# Design review: a minibinder against a Caudoviricetes helix-turn-helix DNA binding domain protein

The binder covers a surface where the target's strands meet a helix and neighbouring loops, with aromatic side chains in the middle and charged ones around them. The target is a helix-turn-helix DNA binding domain protein from unclassified Caudoviricetes, possibly a single domain of it.

Target sequence: MSDVLVTDDEFEYGIWRYPNPDMPSKAPQGYLWLAGMSRKQAERWIDEWINDGGRPGAFSVVRRPRGAWTRVS

Starting minibinder, 83 residues: SIRAELKAILARLVPRIEAVVRRHPPSPEARQAAENTVDEARNTDGASPEYLGFQVRFLAAMLNNLIPAAARRARRRRSGGRR

Folding the sequences together gives this model.
Amino acid sequence: MSDVLVTDDEFEYGIWRYPNPDMPSKAPQGYLWLAGMSRKQAERWIDEWINDGGRPGAFSVVRRPRGAWTRVS
Amino acid sequence: SIRAELKAILARLVPRIEAVVRRHPPSPEARQAAENTVDEARNTDGASPEYLGFQVRFLAAMLNNLIPAAARRARRRRSGGRR
């Protein structure tokens, strides 16, 4: 049984981008655009995009659980 | 023109993103995200000034996200210390 250092069980947040369907894209189903954000950072960016008149469905906040740290030796 | 100016900005941002990826190698996911973002920005044929402006915003945000926070703070200190 390896030693597991308890790390923050919080989520990592990011922003998923959905390209405009009228333009060519290698990832038409969307892709992870930005990572390593707090929830507030991601929400603020998207709020500003919408407030600037951006298309509401162009971005979504996404998250994943943070992984545990383990001792190398 | 506005279109020409925006294309010139995009042309400068792409090499900067490539340089940052080389200097600060990101995770495989972040590398793919950078590649996807650059690929979308390269699709400029027939693109409106509005579309080009969005791509500038997306590339600028990506560039900032790829630079580690410690490296960003170190660069600001050197710039501010010039005075």

At the start, the binder's helix 2 lies against target Y31 and W33 and forms salt bridges with target R17, K26 and R64. Its helix 3 covers target W33, W45 and W49. Nothing here is measured in a lab: the structures are predicted, and each effect is judged from the computed interface.

Each mutant is compared with the template, meaning the best design so far.

## F54Y/R57H/M62L/N65R

When you put F54Y/R57H/M62L/N65R into the binder, predicted affinity falls sharply. In the template, these helix 3 positions all touch the target: F54 and R57 rest on target W49, R57 pairs with target D52, M62 covers target W33 and L34, and N65 hydrogen bonds to the backbone of target A35. The mutant cannot be placed reliably, and no single change can be blamed.

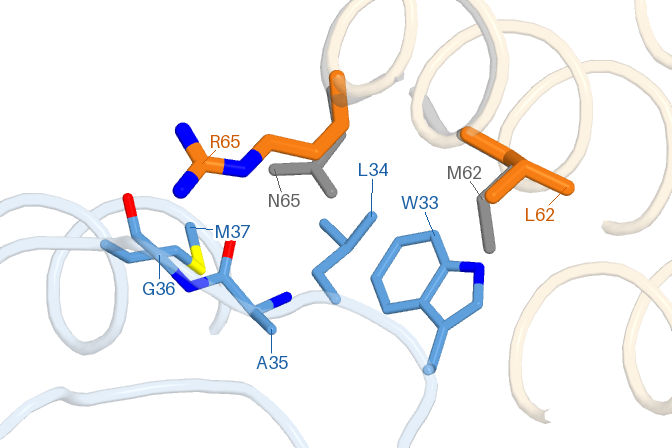
N65R and M62L on the template's pose near target W33, L34 and A35, with old side chains gray, new ones orange and target residues blue. Dashes in these pictures mark polar contacts in a single prediction; the text goes by what most predictions agree on, which may be fewer bonds.

## D39N/E40F

Checked in silico, D39N/E40F looks like a major downgrade. Binder D39 normally forms a salt bridge with target K26, while E40 pairs with target R17 and hydrogen bonds to target Y31. No trustworthy pose emerges for the mutant. Removing negative charge opposite a basic patch is a plausible cause.

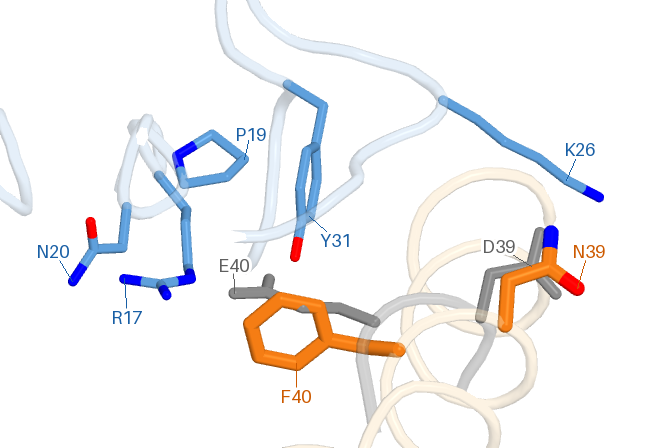
E40F and D39N on the template's pose, beside target R17, K26 and Y31.

## P68L

For predicted binding, P68L is neutral. Neither proline nor leucine at this helix 3 position keeps a steady contact with the target, which fits the lack of effect. The template keeps its proline.

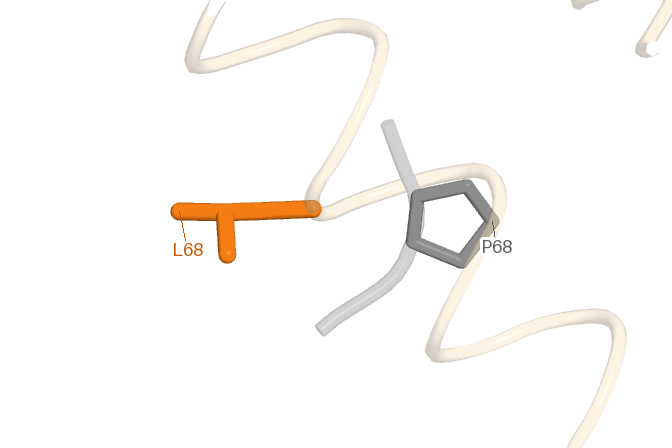
P68L, with no target residue near enough to be drawn.

## E40I/A61I

With E40I/A61I in the binder, expected affinity drops steeply, and the complex no longer has a dependable pose. Isoleucine cannot reproduce the polar bonds of binder E40 to target R17 and Y31. Binder A61 sits against target W33, where a larger, branched side chain may not fit. Either change could be responsible.

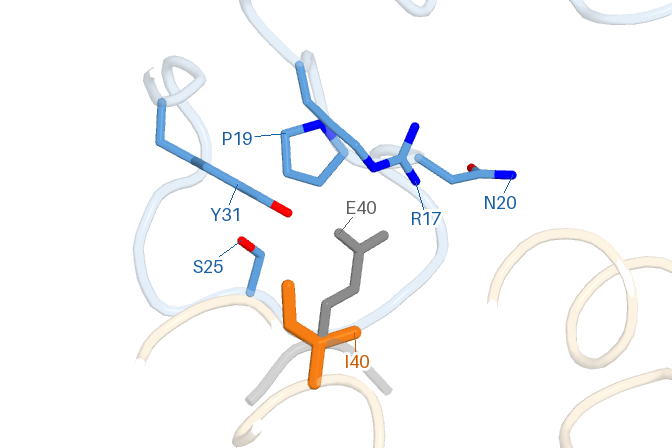
E40I on the template's pose, near target R17, P19 and Y31.

## A33L/E40D/Y51L/F54Y

In the model, A33L/E40D/Y51L/F54Y is a severe downgrade. Binder A33, Y51 and F54 originally touch target W33, M23 and W49, respectively, but the mutant's placement is too uncertain to read. Aspartate keeps the charge of E40 with a shorter reach toward target R17. That may matter, although the accompanying changes prevent a clean test.

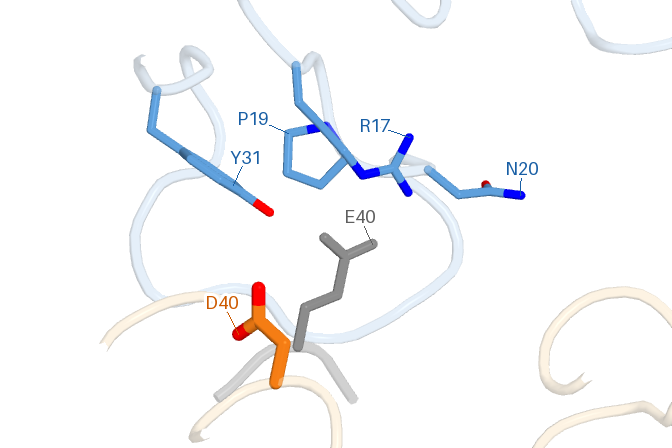
E40D on the template's pose, with target R17, P19, N20 and Y31.

## T37F/N65W

For computed binding, T37F/N65W is strongly detrimental. Binder T37 lies against target W33, and N65 touches target L34 while bonding to the backbone of A35. Large rings might crowd these strand residues, though there is no reliable mutant pose to confirm it.

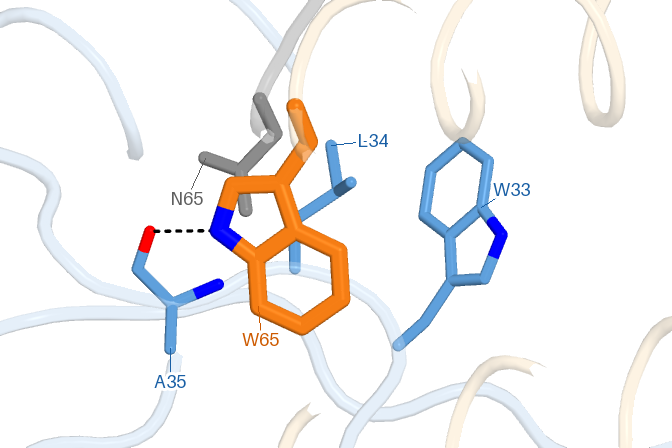
N65W beside target W33, L34 and A35.

## F58L

When you put F58L into the binder, predicted affinity falls. Binder F58 occupies a pocket lined by target R17, W33, W45, W49 and F59. Leucine keeps most of that packing but no longer reaches W45. Elsewhere, binder R57 loses its salt bridge to target D52, M62 leaves target L34, and E29 comes near the like-charged target E12.

New contacts, including a hydrogen bond from binder T37 to target W33 in place of packing, apparently do not compensate. Leucine's shape may seat the helices less well in this template.

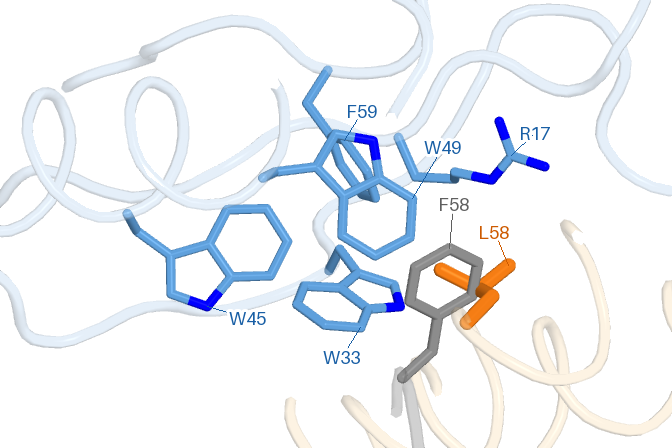
F58L among target R17, W33, W45, W49 and F59.

## E40K/Y51H

Checked in silico, E40K/Y51H looks like a large step down. Lysine puts a positive charge where binder E40 pairs with target R17, so repulsion is a reasonable suspicion. Histidine also replaces the tyrosine resting on target M23. The mutant has no well-defined position on the target.

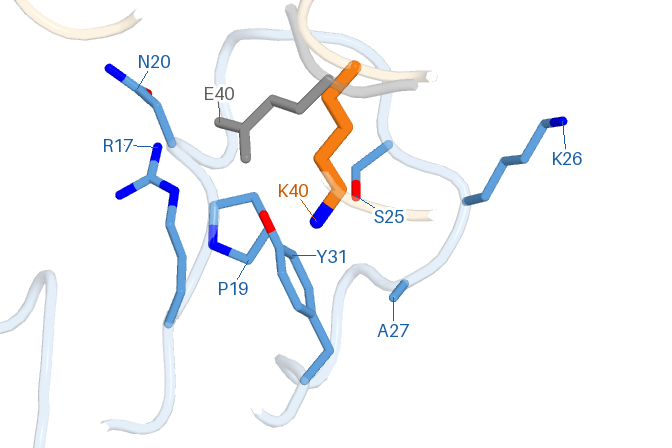
E40K on the template's pose, near target R17, S25, K26 and Y31.

## F54Q

For predicted binding, F54Q is beneficial. Glutamine lies against target W49 just as phenylalanine does, so the contacts do not explain the gain. They do show that this position can meet the tryptophan without an aromatic ring of its own. F54Q is carried forward into the template.

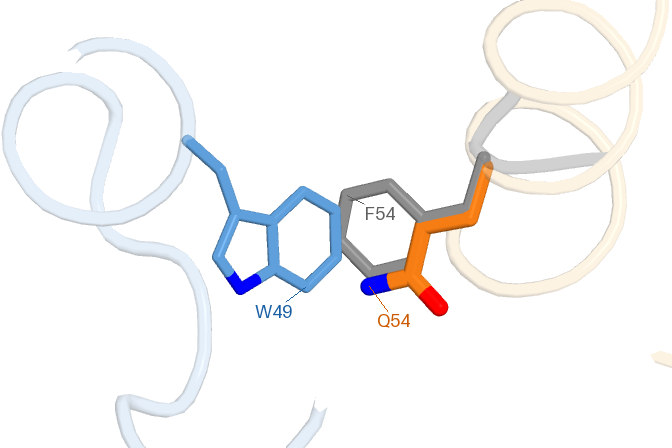
F54Q next to target W49.

## E29H/T37K

Putting E29H/T37K into the new template lowers modelled affinity greatly and leaves the pose unresolved. Histidine gives up the negative charge that binder E29 presents to target R64. Lysine brings a long, charged side chain to the spot where T37 touches target W33. Both could contribute.

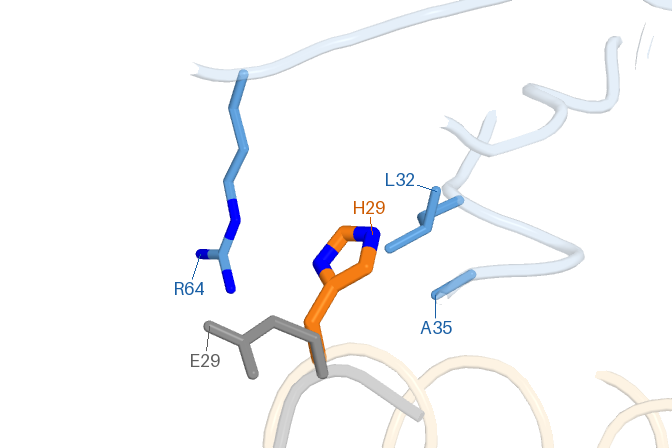
E29H on the template's pose, near target L32, A35 and R64.

## D39P/E40D/Y51F/N65R

By computation, D39P/E40D/Y51F/N65R is a major downgrade, with no credible pose. Proline removes the acid facing target K26 and may distort helix 2, while E40D again shortens the side chain serving target R17 and Y31. The remaining changes alter the residues against target M23 and L34. Their separate costs are unknown.

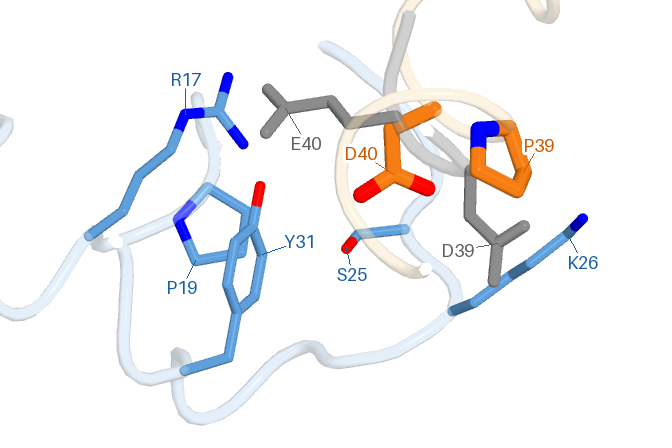
E40D and D39P beside target R17, K26 and Y31.

## D39S/F58Q

For binding in the model, D39S/F58Q is beneficial. Serine gives up the salt bridge and only grazes target K26. In place of the broad aromatic packing of F58, binder Q58 hydrogen bonds to target R17, Y31 and W33, while still lying against R17 and W33. Binder Q54 also shifts from target W49 toward the loop, bonding to the backbone of target G53.

Arginine, tyrosine and tryptophan all offer polar groups, so an amide may suit this pocket by satisfying them. Neither change is tested alone, however. Both join F54Q in the template.

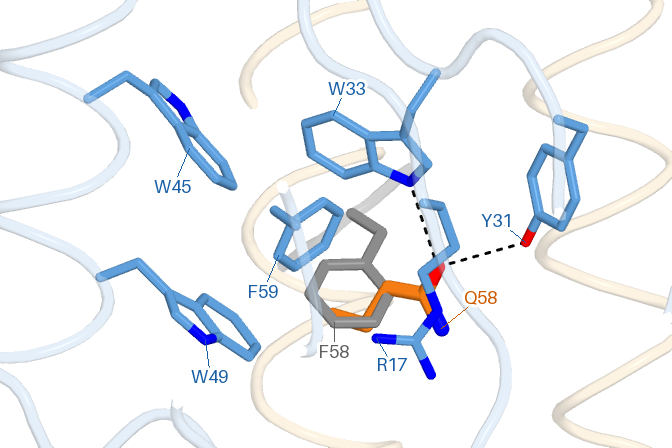
F58Q among target R17, Y31, W33, W45, W49 and F59.

## Q54S/A61Y

When you add Q54S/A61Y, predicted affinity falls a long way, and the binder cannot be positioned with confidence. Serine may be too short to keep the hydrogen bonds from Q54 to the backbone of target G53 and R55. Tyrosine needs far more room than A61 takes beside target W33. Crowding would also fit the earlier A61I mutant, but neither isolates that position.

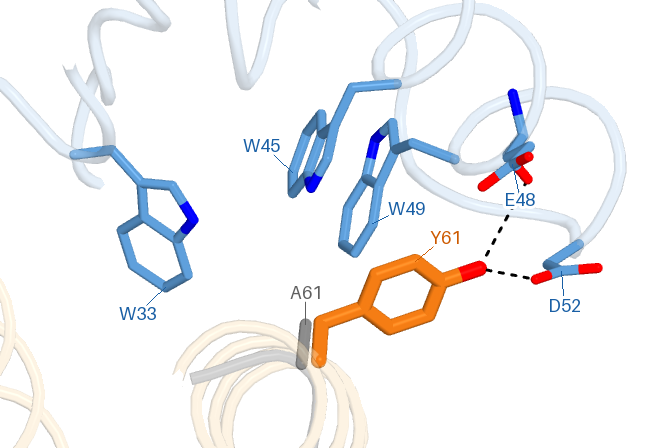
A61Y near target W33, W45, E48 and W49.

## M62H

Checked in silico, M62H looks like a steep downgrade. Histidine still contacts target W33, as methionine does, and binder S39 even gains a contact with target K26, so the contacts do not account for the loss. A flexible, nonpolar side chain may suit this site better than a rigid, polar ring.

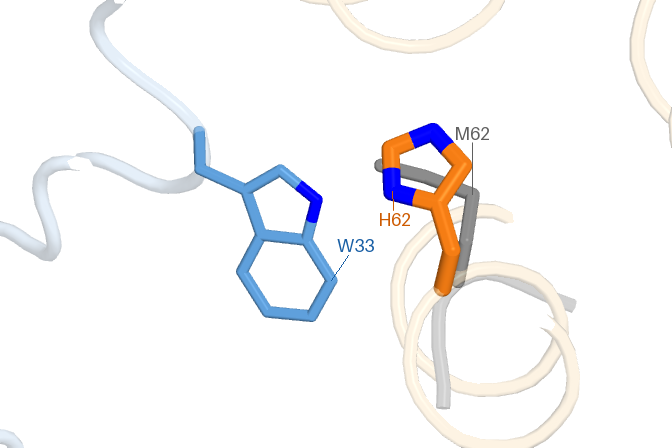
M62H against target W33.

## E29I/T37V

For expected binding, E29I/T37V is highly detrimental. In this template, binder E29 pairs with target R64 and T37 hydrogen bonds to target W33. The nonpolar replacements can make neither interaction, and no reliable pose remains. The lost salt bridge is a plausible cause, though it is not tested alone.

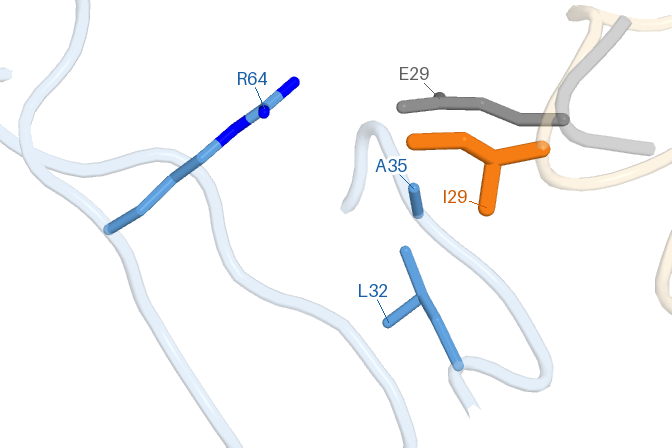
E29I near target L32, A35 and R64.

## N36L/E40F

With N36L/E40F in the binder, computed affinity falls. The pose changes too: binder N36 and E40 originally meet target Y31, with E40 also paired to target R17. Now L36 rests on target W45, E48 and W49, and F40 on target R44, W45 and E48. A more hydrophobic helix 2 without its acid appears to favor the target's helix, in a poorer arrangement.

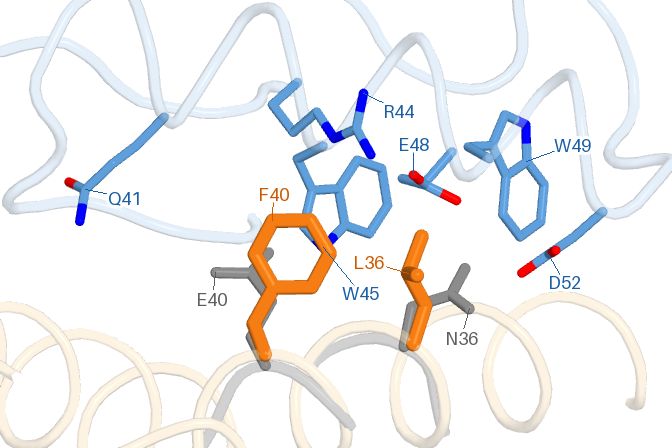
E40F and N36L near target R44, W45, E48 and W49, with the template laid onto the mutant's pose.

## Q55K

In the model, Q55K is a severe downgrade. Binder Q55 only brushes target R17, yet the lysine mutant has no dependable pose. A positive charge beside that arginine probably repels it, which suggests that even a light contact can restrict the choice of side chain.

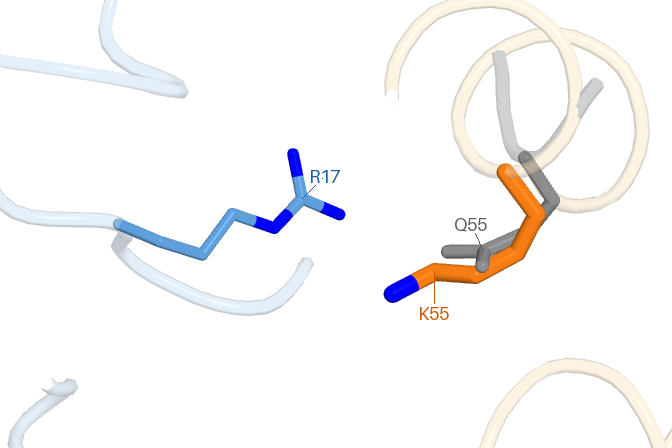
Q55K on the template's pose, beside target R17.

## N36I/T37V/Q58I/P68L

For predicted binding, N36I/T37V/Q58I/P68L is beneficial. Binder I36 keeps the contact with target Y31 and extends to target A27. I58 trades glutamine's hydrogen bonds for packing across target R17, W33, W49 and F59. V37 loses the hydrogen bond to target W33 and only skims the surface, while L68 still has no steady contact.

Elsewhere, binder E29 gains packing against target L32 and A33 against target Y31, while E40 loses its hydrogen bond to Y31 but stays paired with target R17. Wider nonpolar contact may outweigh the lost bonds, although no individual change can take the credit. All four enter the template.

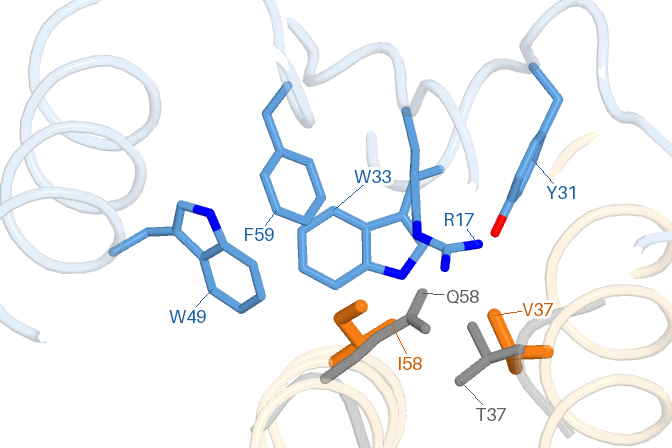
Q58I and T37V among target R17, Y31, W33, W49 and F59.

## E29Y/R57K

When you put E29Y/R57K into the binder, predicted affinity falls. Tyrosine hardly reaches target L32 and R64, where E29 provides packing and a salt bridge. Binder K57 stays against target W49 and gains a salt bridge to target D52, but lacks the hydrogen bond from R57 to the W49 backbone. The new charge pair seems not to repay these losses, and the template is unchanged.

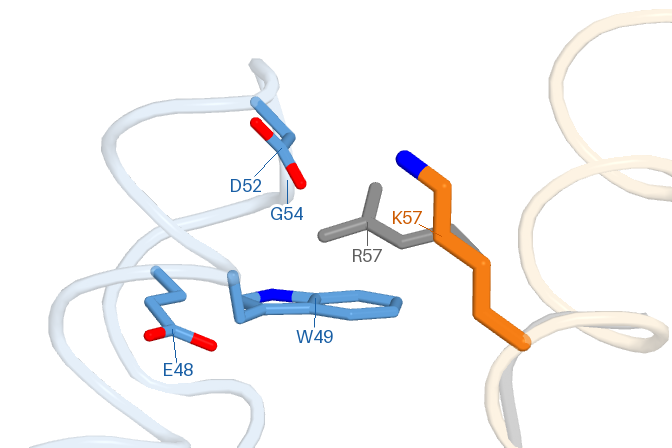
R57K near target E48, W49, D52 and G54.

## The resulting design

The best design comes from the N36I/T37V/Q58I/P68L mutant and differs from the start by N36I/T37V/D39S/F54Q/F58I/P68L. It is predicted to bind far better than the starting design, with a confidently modelled interface.

Final sequence: SIRAELKAILARLVPRIEAVVRRHPPSPEARQAAEIVVSEARNTDGASPEYLGQQVRILAAMLNNLILAAARRARRRRSGGRR

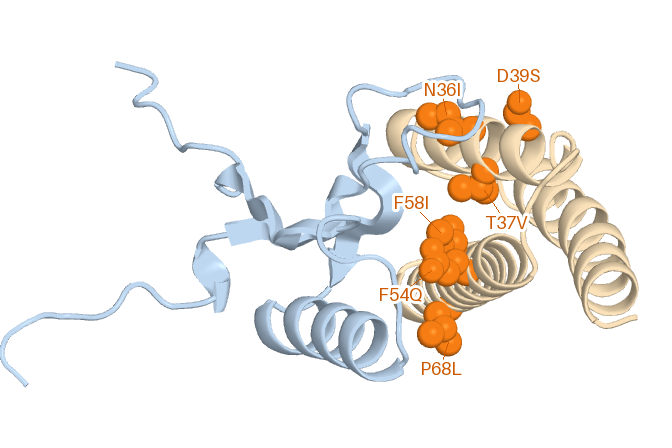
The whole final complex, with the target pale blue, the binder pale orange and side chains that differ from the start as orange spheres.

## What this target wants from a binder

The predictions favor a nonpolar centre flanked by well-placed acids. Binder E29 pairs with target R64, and E40 with target R17. Every mutant replacing either glutamate fares worse, including those with aspartate at position 40, although all carry other changes. The acid facing target K26 appears dispensable, since serine serves at binder position 39.

Binder position 58 fills the pocket around target R17, W33, W49 and F59. Glutamine, through hydrogen bonds, and isoleucine, through packing, each appear in improved combinations, whereas leucine alone is worse than phenylalanine. Fit and context therefore seem to count for more than size. Around this pocket, the favored binder has I36 against target A27 and Y31, alanines at 33 and 61 against target W33, and methionine at 62. Toward the edges, it keeps Q54 and R57 on target W49, Y51 on target N20 and M23, and N65 on target L34.

The predictions argue against positive charge near target R17, most clearly at binder position 55, where glutamine ends up hydrogen bonding to that arginine. They also disfavor histidine at 62. On the weaker evidence of combined changes, they discourage bulky replacements at binder positions 33, 37, 61 and 65, and proline at 39.